The starting design is a 91-residue helical minibinder set against an SCP-2 sterol transfer family protein from Marinospirillum.

Target: MLKLRFLLWMLGRLLKGAWRKDEAFRQKLEQQPLRFVIKTSDQRLGRSYSLQPNGIQSTSGDLDQADMKLVFNTPTEAWQTLTSKDKNAFMRAIQEGAVKVEGDYKQLFHLQGLMKHLKV

Starting binder: MSIKKLSKKEKEKLAKEVLKVLEKIDSSSDSEKIDIYIMMFKLIISAGIDGDPDWLEIYKEFKEELEKHANDPQIKKLLEKMEKLEKKLNQ

A model of the two together, with the target as the first chain:
Amino acid sequence: MLKLRFLLWMLGRLLKGAWRKDEAFRQKLEQQPLRFVIKTSDQRLGRSYSLQPNGIQSTSGDLDQADMKLVFNTPTEAWQTLTSKDKNAFMRAIQEGAVKVEGDYKQLFHLQGLMKHLKV
Amino acid sequence: MSIKKLSKKEKEKLAKEVLKVLEKIDSSSDSEKIDIYIMMFKLIISAGIDGDPDWLEIYKEFKEELEKHANDPQIKKLLEKMEKLEKKLNQ
Repeated sequence: MLKLRFLLWMLGRLLKGAWRKDEAFRQKLEQQPLRFVIKTSDQRLGRSYSLQPNGIQSTSGDLDQADMKLVFNTPTEAWQTLTSKDKNAFMRAIQEGAVKVEGDYKQLFHLQGLMKHLKV
Repeated sequence: MSIKKLSKKEKEKLAKEVLKVLEKIDSSSDSEKIDIYIMMFKLIISAGIDGDPDWLEIYKEFKEELEKHANDPQIKKLLEKMEKLEKKLNQ
């Protein structure tokens, strides 16, 4: 459980870094803010992210106000999907059952585009 | 182990290294796990110094994981350093 909790916590810090350093990242958020949750299927672990033009916030837990929630089976699948540079990674993960999307699934493409700004 | 504030460059370097090796920590040797734990500890403490609102939750879970390996001399030494840090923060 520590591995995934640490990964999700680090993701929040990476997003804050991108917001601070990357004007294109900030411009995408000005056009379309995003609130999303990443959690495990057994609901033992979750983290909520609020990506706004004026800043990034993340907190442990599963907030009800999210635009989209990603429900992953395992930490390895979560990391591989979230850090992949393949634009088809999320669709492939959904097809394979590695992730389920709750809420506005169209936001998945927005999230994937934002994730490309992370330097991992 | 030093409890110094890391520069932005030092934090970025350490974060990149941790993310590189973290995926494979479960298959790593005990020696490799210890190195990863030390890097994670440095990042967690740096976040606490920086005022991260969730750092204490991560710190507590990290400490619990280390306690499972308390028979290792390097892990025991890290746990002792963590206990000393906790006392210093309460002053």

Three binder helices lie against the target's first helix, with nonpolar side chains covering the target's Leu2, Phe6, Trp9 and Met10. Around them, acidic binder residues pair with the target's Arg5, Arg13, Lys21 and Arg47. Every structure here is predicted, and every verdict on binding is computed from those models, not measured. Each round mutates the incumbent, the best binder so far.

In which direction do Ala15→Leu, Leu19→Ile, Asp26→Asn and Asp52→Arg push binding? Ala15 and Asp26 graze the target, Leu19 rests on its Leu14 and Val120, and Asp52 engages its Trp9 and Arg13. Steeply downward, by prediction, and no reliable pose emerges. Arginine facing the target's Arg13 plausibly turns attraction into repulsion, though any of the four could contribute.

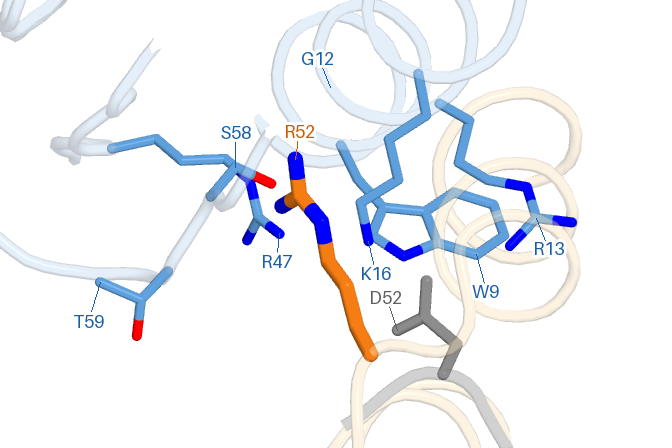
Asp52→Arg overlaid on the earlier pose near target Trp9, Arg13 and Lys16, with the old side chain gray, the new orange and target residues blue. Dashes in these pictures mark polar contacts in a single prediction; a bond that most other predictions lack is treated as absent in the text.

Is complex formation favoured or disfavoured by Asp54→Gln and Glu65→Trp? Asp54 forms a salt bridge with target Arg47, and Glu65 lies against target Leu2. Disfavoured, in the model. Gln54 hydrogen-bonds to the target's Arg47 and Thr59, while Trp65 finds no new partner. Neutral hydrogen bonds may be a poor substitute for the charge pair.

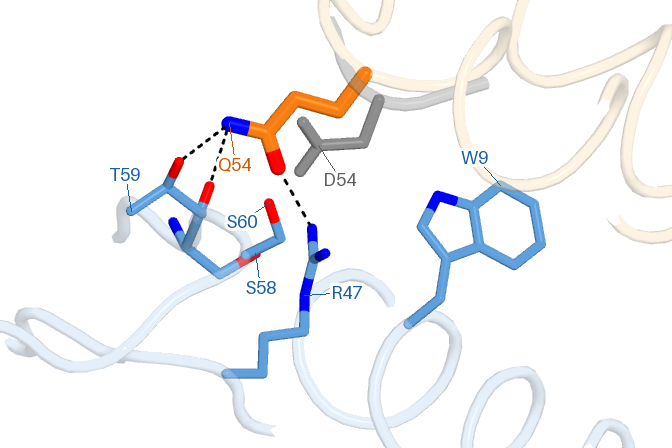
Asp54→Gln beside target Arg47, Thr59 and Ser60.

Would Ala47→Trp, Asp54→Ala and Glu57→Ser hurt how this binder sticks? Ala47 sits against target Trp9, Asp54 pairs with target Arg47, and Glu57 holds target Arg5 and Ser60. Yes, they are predicted to hurt badly, leaving no trustworthy pose. Two salt-bridging acids disappear, and tryptophan probably crowds the space alanine occupied.

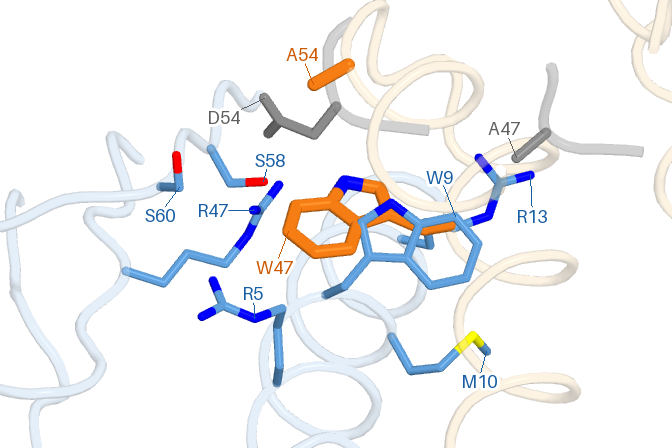
Asp54→Ala and Ala47→Trp overlaid on the earlier pose near target Trp9, Arg13 and Arg47.

Suppose we are deciding whether to order Val18→Ile, Leu22→Phe, Asp54→Asn and Glu57→Lys: does that variant bind better or worse? Val18 and Leu22 cover target Phe6, and the acids pair with target Arg47 and Arg5. Much worse, the model predicts, and it cannot place the binder with confidence. Lysine likely repels the target's Arg5, and the larger core residues may not fit.

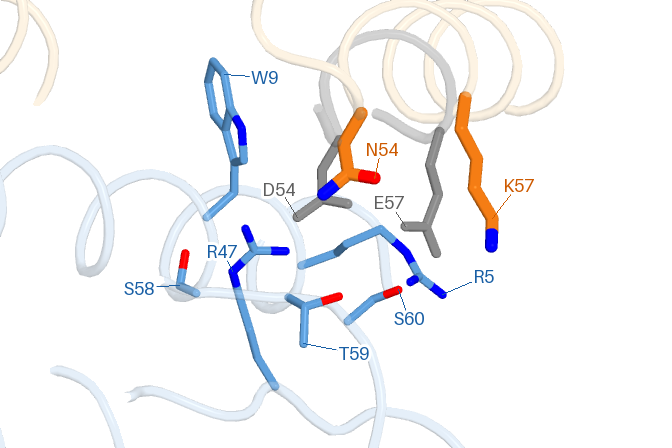
Asp54→Asn and Glu57→Lys overlaid on the earlier pose near target Arg5 and Arg47.

Which way do Glu12→Pro, Leu43→Ala and Ile58→Leu move binding? Glu12 pairs with target Lys21, Leu43 touches target Met10, and Ile58 meets target Arg5 and Trp9. Far downward, as computed, with no dependable pose. Proline may disrupt the first helix and alanine may leave a cavity, but their effects cannot be separated from that of Leu58.

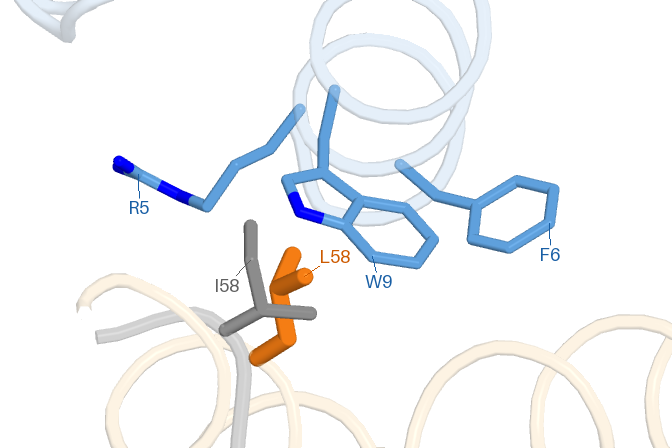
Ile58→Leu with target Arg5, Phe6 and Trp9.

Do Leu19→Phe, Glu23→Asp and Glu61→Asp favour the complex? Leu19 contacts target Leu14 and Val120, Glu23 target Trp79, and Glu61 target Leu2 and Arg5. Predicted formation is about the same, so the incumbent stays. Phe19 adds target Leu7, Asp23 shifts to target Thr83, and Asp61 keeps the salt bridge but loses target Leu2. Gains and losses may cancel.

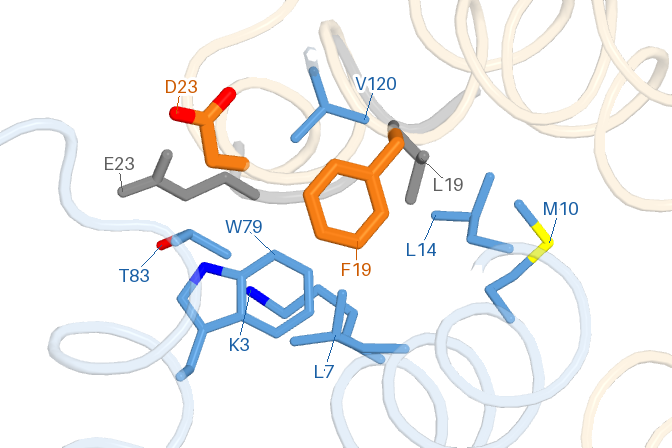
Leu19→Phe and Glu23→Asp among target Leu7, Leu14, Trp79, Thr83 and Val120.

Would Asp26→Ile and Ala47→Gln weaken the grip? Asp26 only brushes target Lys3, and Ala47 lies against target Trp9. Yes, a severe loss is predicted, and no convincing pose is found. A larger residue at binder position 47 again suggests crowding, although removing an acid near the target's Lys3 may also matter.

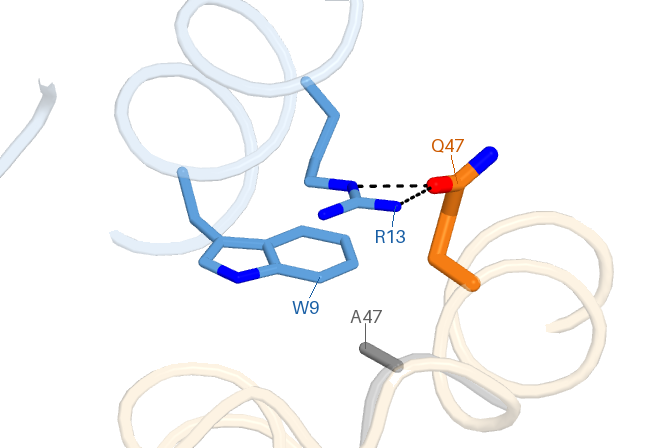
Ala47→Gln beside target Trp9 and Arg13.

If we order Lys8→Asp with Glu61→Ile, should we expect better or worse binding? Lys8 sits near the like-charged target Arg20, while Glu61 bonds to the target's Leu2 backbone and Arg5. Better; predicted binding improves, and this becomes the incumbent. Asp8 forms a salt bridge with target Arg20, and Ile61 packs against target Arg5. Elsewhere, binder Asp52 leaves target Trp9 and pairs with target Lys16. Turning repulsion into attraction is a likely benefit, though neither mutation is tested alone.

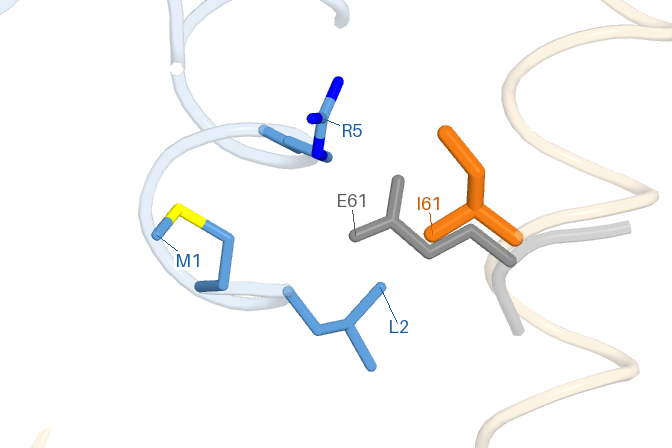
Glu61→Ile with target Met1, Leu2 and Arg5.

In which direction do Glu12→Gln, Ile58→Met and Glu65→Asp push binding? Glu12 pairs with target Lys21, Ile58 now touches target Arg5, Phe6 and Trp9, and Glu65 meets target Leu2. Upward, by prediction, and all three are carried forward. Gln12 hydrogen-bonds to the backbone of target Leu118, Met58 lies against target Phe6 and Trp9, and Asp65 retains target Leu2. Flexible methionine may suit those rings, and the new hydrogen bond may offset the lost salt bridge.

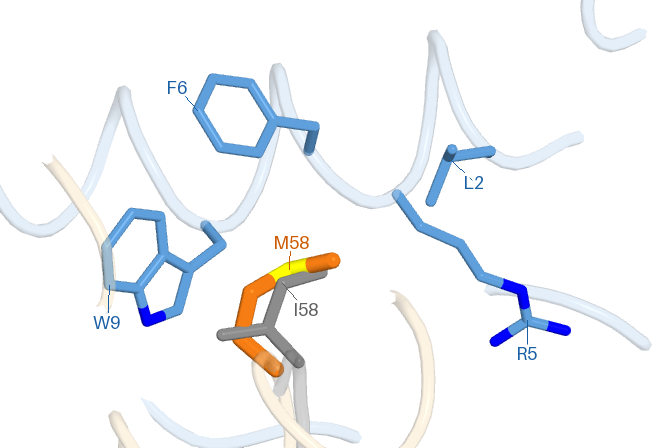
Ile58→Met with target Leu2, Arg5, Phe6 and Trp9.

Is the complex favoured or disfavoured by Leu19→Ser, Glu23→Val and Trp55→Tyr? Leu19 rests on target Val120, Glu23 contacts target Lys3 and Trp79, and Trp55 skims target Trp9. Strongly disfavoured, in the model. None of the replacements keeps a consistent contact. Serine is probably too small and polar to stand in for leucine, and valine's side chain cannot hydrogen-bond.

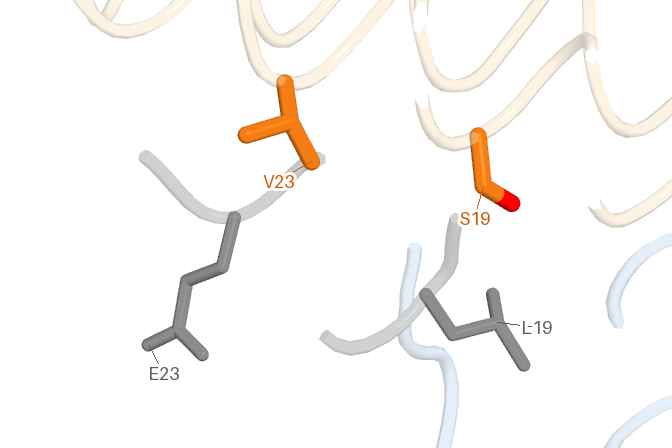
Leu19→Ser and Glu23→Val, with the old binder overlaid on the new pose and no target residues drawn.

Would Glu23→Asp and Glu64→Ala hurt? Glu23 has a backbone hydrogen bond with target Lys3 and leans on target Trp79, while Glu64 has no regular partner. Yes, they are predicted to hurt considerably. Neither new residue holds the target, and binder Gln12 loses its bond to target Leu118. The shorter acid may fall out of reach here, but since it appeared in an earlier neutral round, length alone is an incomplete explanation.

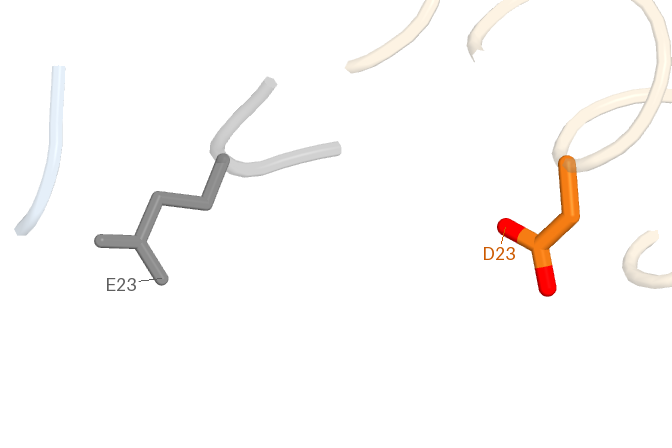
Glu23→Asp, with the old binder overlaid on the new pose and no target residues drawn.

Weighing an order for Glu23→Asp, Ala47→Gly, Phe62→Leu and Lys81→Asp, do we expect better or worse binding? Glu23 still meets target Lys3 and Trp79, Ala47 touches target Trp9 and Arg13, Phe62 grazes target Leu2, and Lys81 has no steady partner. Better, the model predicts, giving a new incumbent. Asp23 adds a salt bridge to target Lys3 and a hydrogen bond to target Trp79. Gly47 and Leu62 make only glancing contact, and Asp81 none. Binder Ala15 settles onto target Met10, and Asp52 regains target Trp9. Perhaps glycine lets the helices seat closer, bringing Asp23 within reach; that aspartate's value seems to depend on its company.

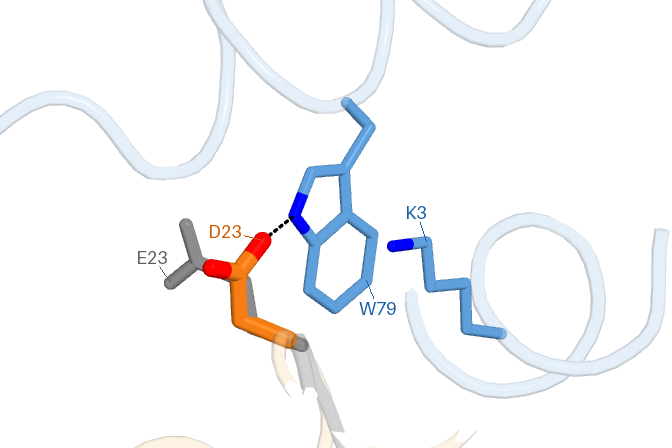
Glu23→Asp with target Lys3 and Trp79.

Where do Ser28→Ala and Ser46→Thr send binding? Ser28 lies in a loop without steady target contact, and Ser46 just reaches target Arg13. Sharply downward, as computed. Their own contacts are unchanged, yet binder Asp23 loses its salt bridge and Asp54 a hydrogen bond to the backbone of target Ser60. A subtle shift is possible, but local contacts do not explain so large a drop.

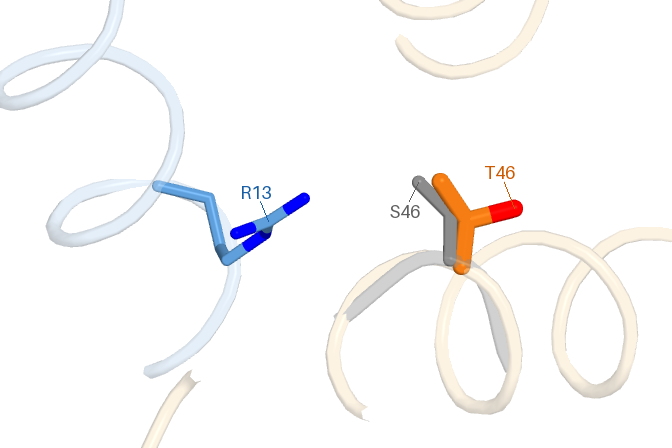
Ser46→Thr beside target Arg13.

Is complex formation helped or hindered by Ala15→Leu and Asn71→Asp? Ala15 sits on target Met10, while the loop residue Asn71 has no lasting contact. Greatly hindered, by prediction. Leu15 reaches target Met10, Leu14 and Val120, but binder Leu19 loses that same Val120, and Asp54 its bond to target Ser60. Asp71 stays unengaged. The added bulk may displace neighbours, consistent with the earlier Leu15 variant.

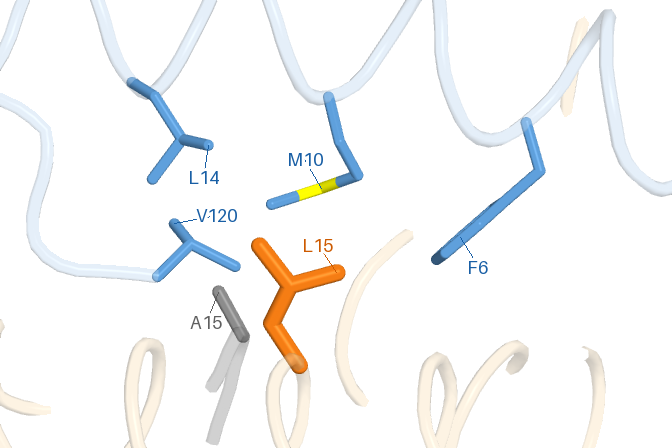
Ala15→Leu among target Phe6, Met10, Leu14 and Val120.

Would Asp23→Glu, Leu43→Ile, Gly47→His and Glu57→Gln impair sticking? Asp23 bonds to target Lys3 and Trp79, Leu43 covers target Phe6 and Met10, and Gly47 and Glu57 touch only lightly. Yes, heavily, the model predicts. Glu23 merely rests on target Trp79, Ile43 keeps leucine's partners, His47 presses on target Trp9 and Arg13, and Gln57 hydrogen-bonds to target Ser60. Binder Leu19 slips off target Val120. Histidine may act as a wedge, compounding the bonds lost at position 23.

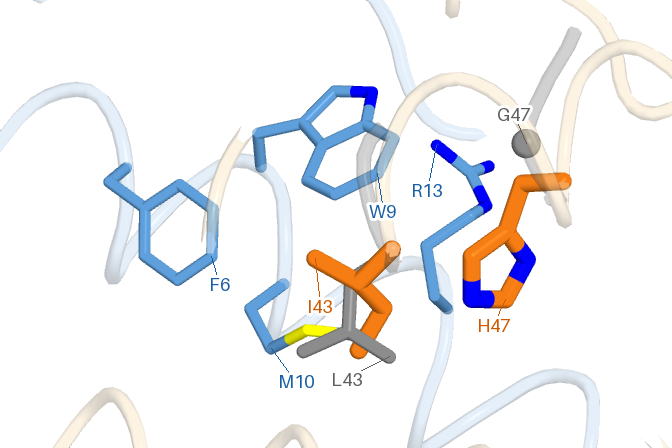
Leu43→Ile and Gly47→His with target Phe6, Trp9, Met10 and Arg13.

Would an order for Asp8→Gly, Lys16→Leu, Ser46→Thr and Leu62→Val bring a better or worse binder? Asp8 pairs with target Arg20, binder Lys16 has no steady partner, and Ser46 and Leu62 brush target Arg13 and Leu2, respectively. Much worse; predicted binding drops. Gly8 loses contact, Leu16 takes over target Val120 from Leu19, and Thr46 and Val62 remain marginal. Binder Asp23 also loses its salt bridge, as in the other Thr46 variant. Two missing charge pairs plausibly contribute.

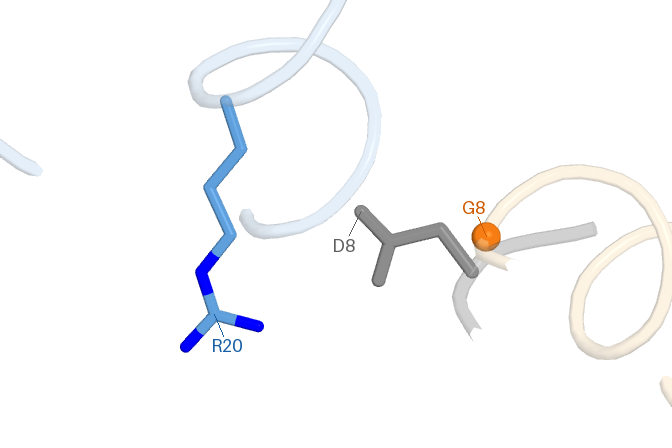
Asp8→Gly beside target Arg20.

The best design overall therefore carries Lys8→Asp, Glu12→Gln, Glu23→Asp, Ala47→Gly, Ile58→Met, Glu61→Ile, Phe62→Leu, Glu65→Asp and Lys81→Asp. Its modelled interface is confident, and it is predicted to bind far better than the start.

Final binder: MSIKKLSDKEKQKLAKEVLKVLDKIDSSSDSEKIDIYIMMFKLIISGGIDGDPDWLEMYKILKEDLEKHANDPQIKKLLEDMEKLEKKLNQ

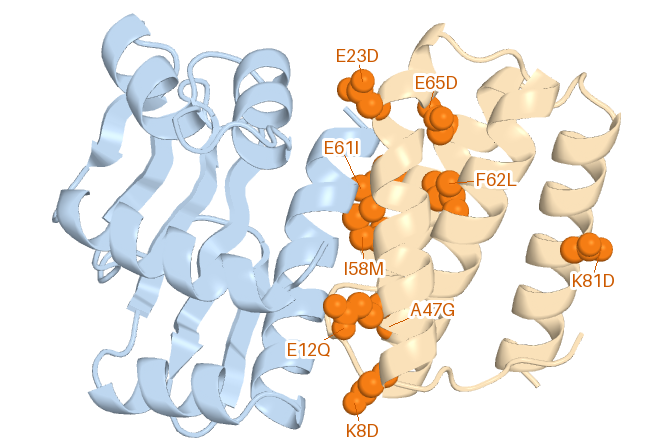
The final complex, with the target pale blue, the binder pale orange and side chains that differ from the start as orange spheres.

What does this target want? The predictions favour a nonpolar centre, with binder Val18, Met40, Leu43, Ile44 and Met58 covering the target's Phe6, Trp9 and Met10. Alongside it, binder Leu19 meets target Val120, Leu22 meets target Lys3 and Trp79, and Ile61 meets target Arg5. Around the rim they favour acids facing the target's positive charges: binder Asp8 with Arg20, Asp23 with Lys3, Asp50 with Arg13, Asp52 with Lys16 and Asp54 with Arg47. A neutral hydrogen-bonding residue serves at binder position 12.

They also favour small side chains on the binder, with alanine at 15, serine at 46 and glycine or alanine at 47. Bulk at those positions, loss of the acid at 54, and positive charge at 52 or 57 appear only in variants predicted to bind worse. Because mutations always come in groups, these preferences are inferences, but they suggest that a close, charge-matched fit matters more than extra contacts.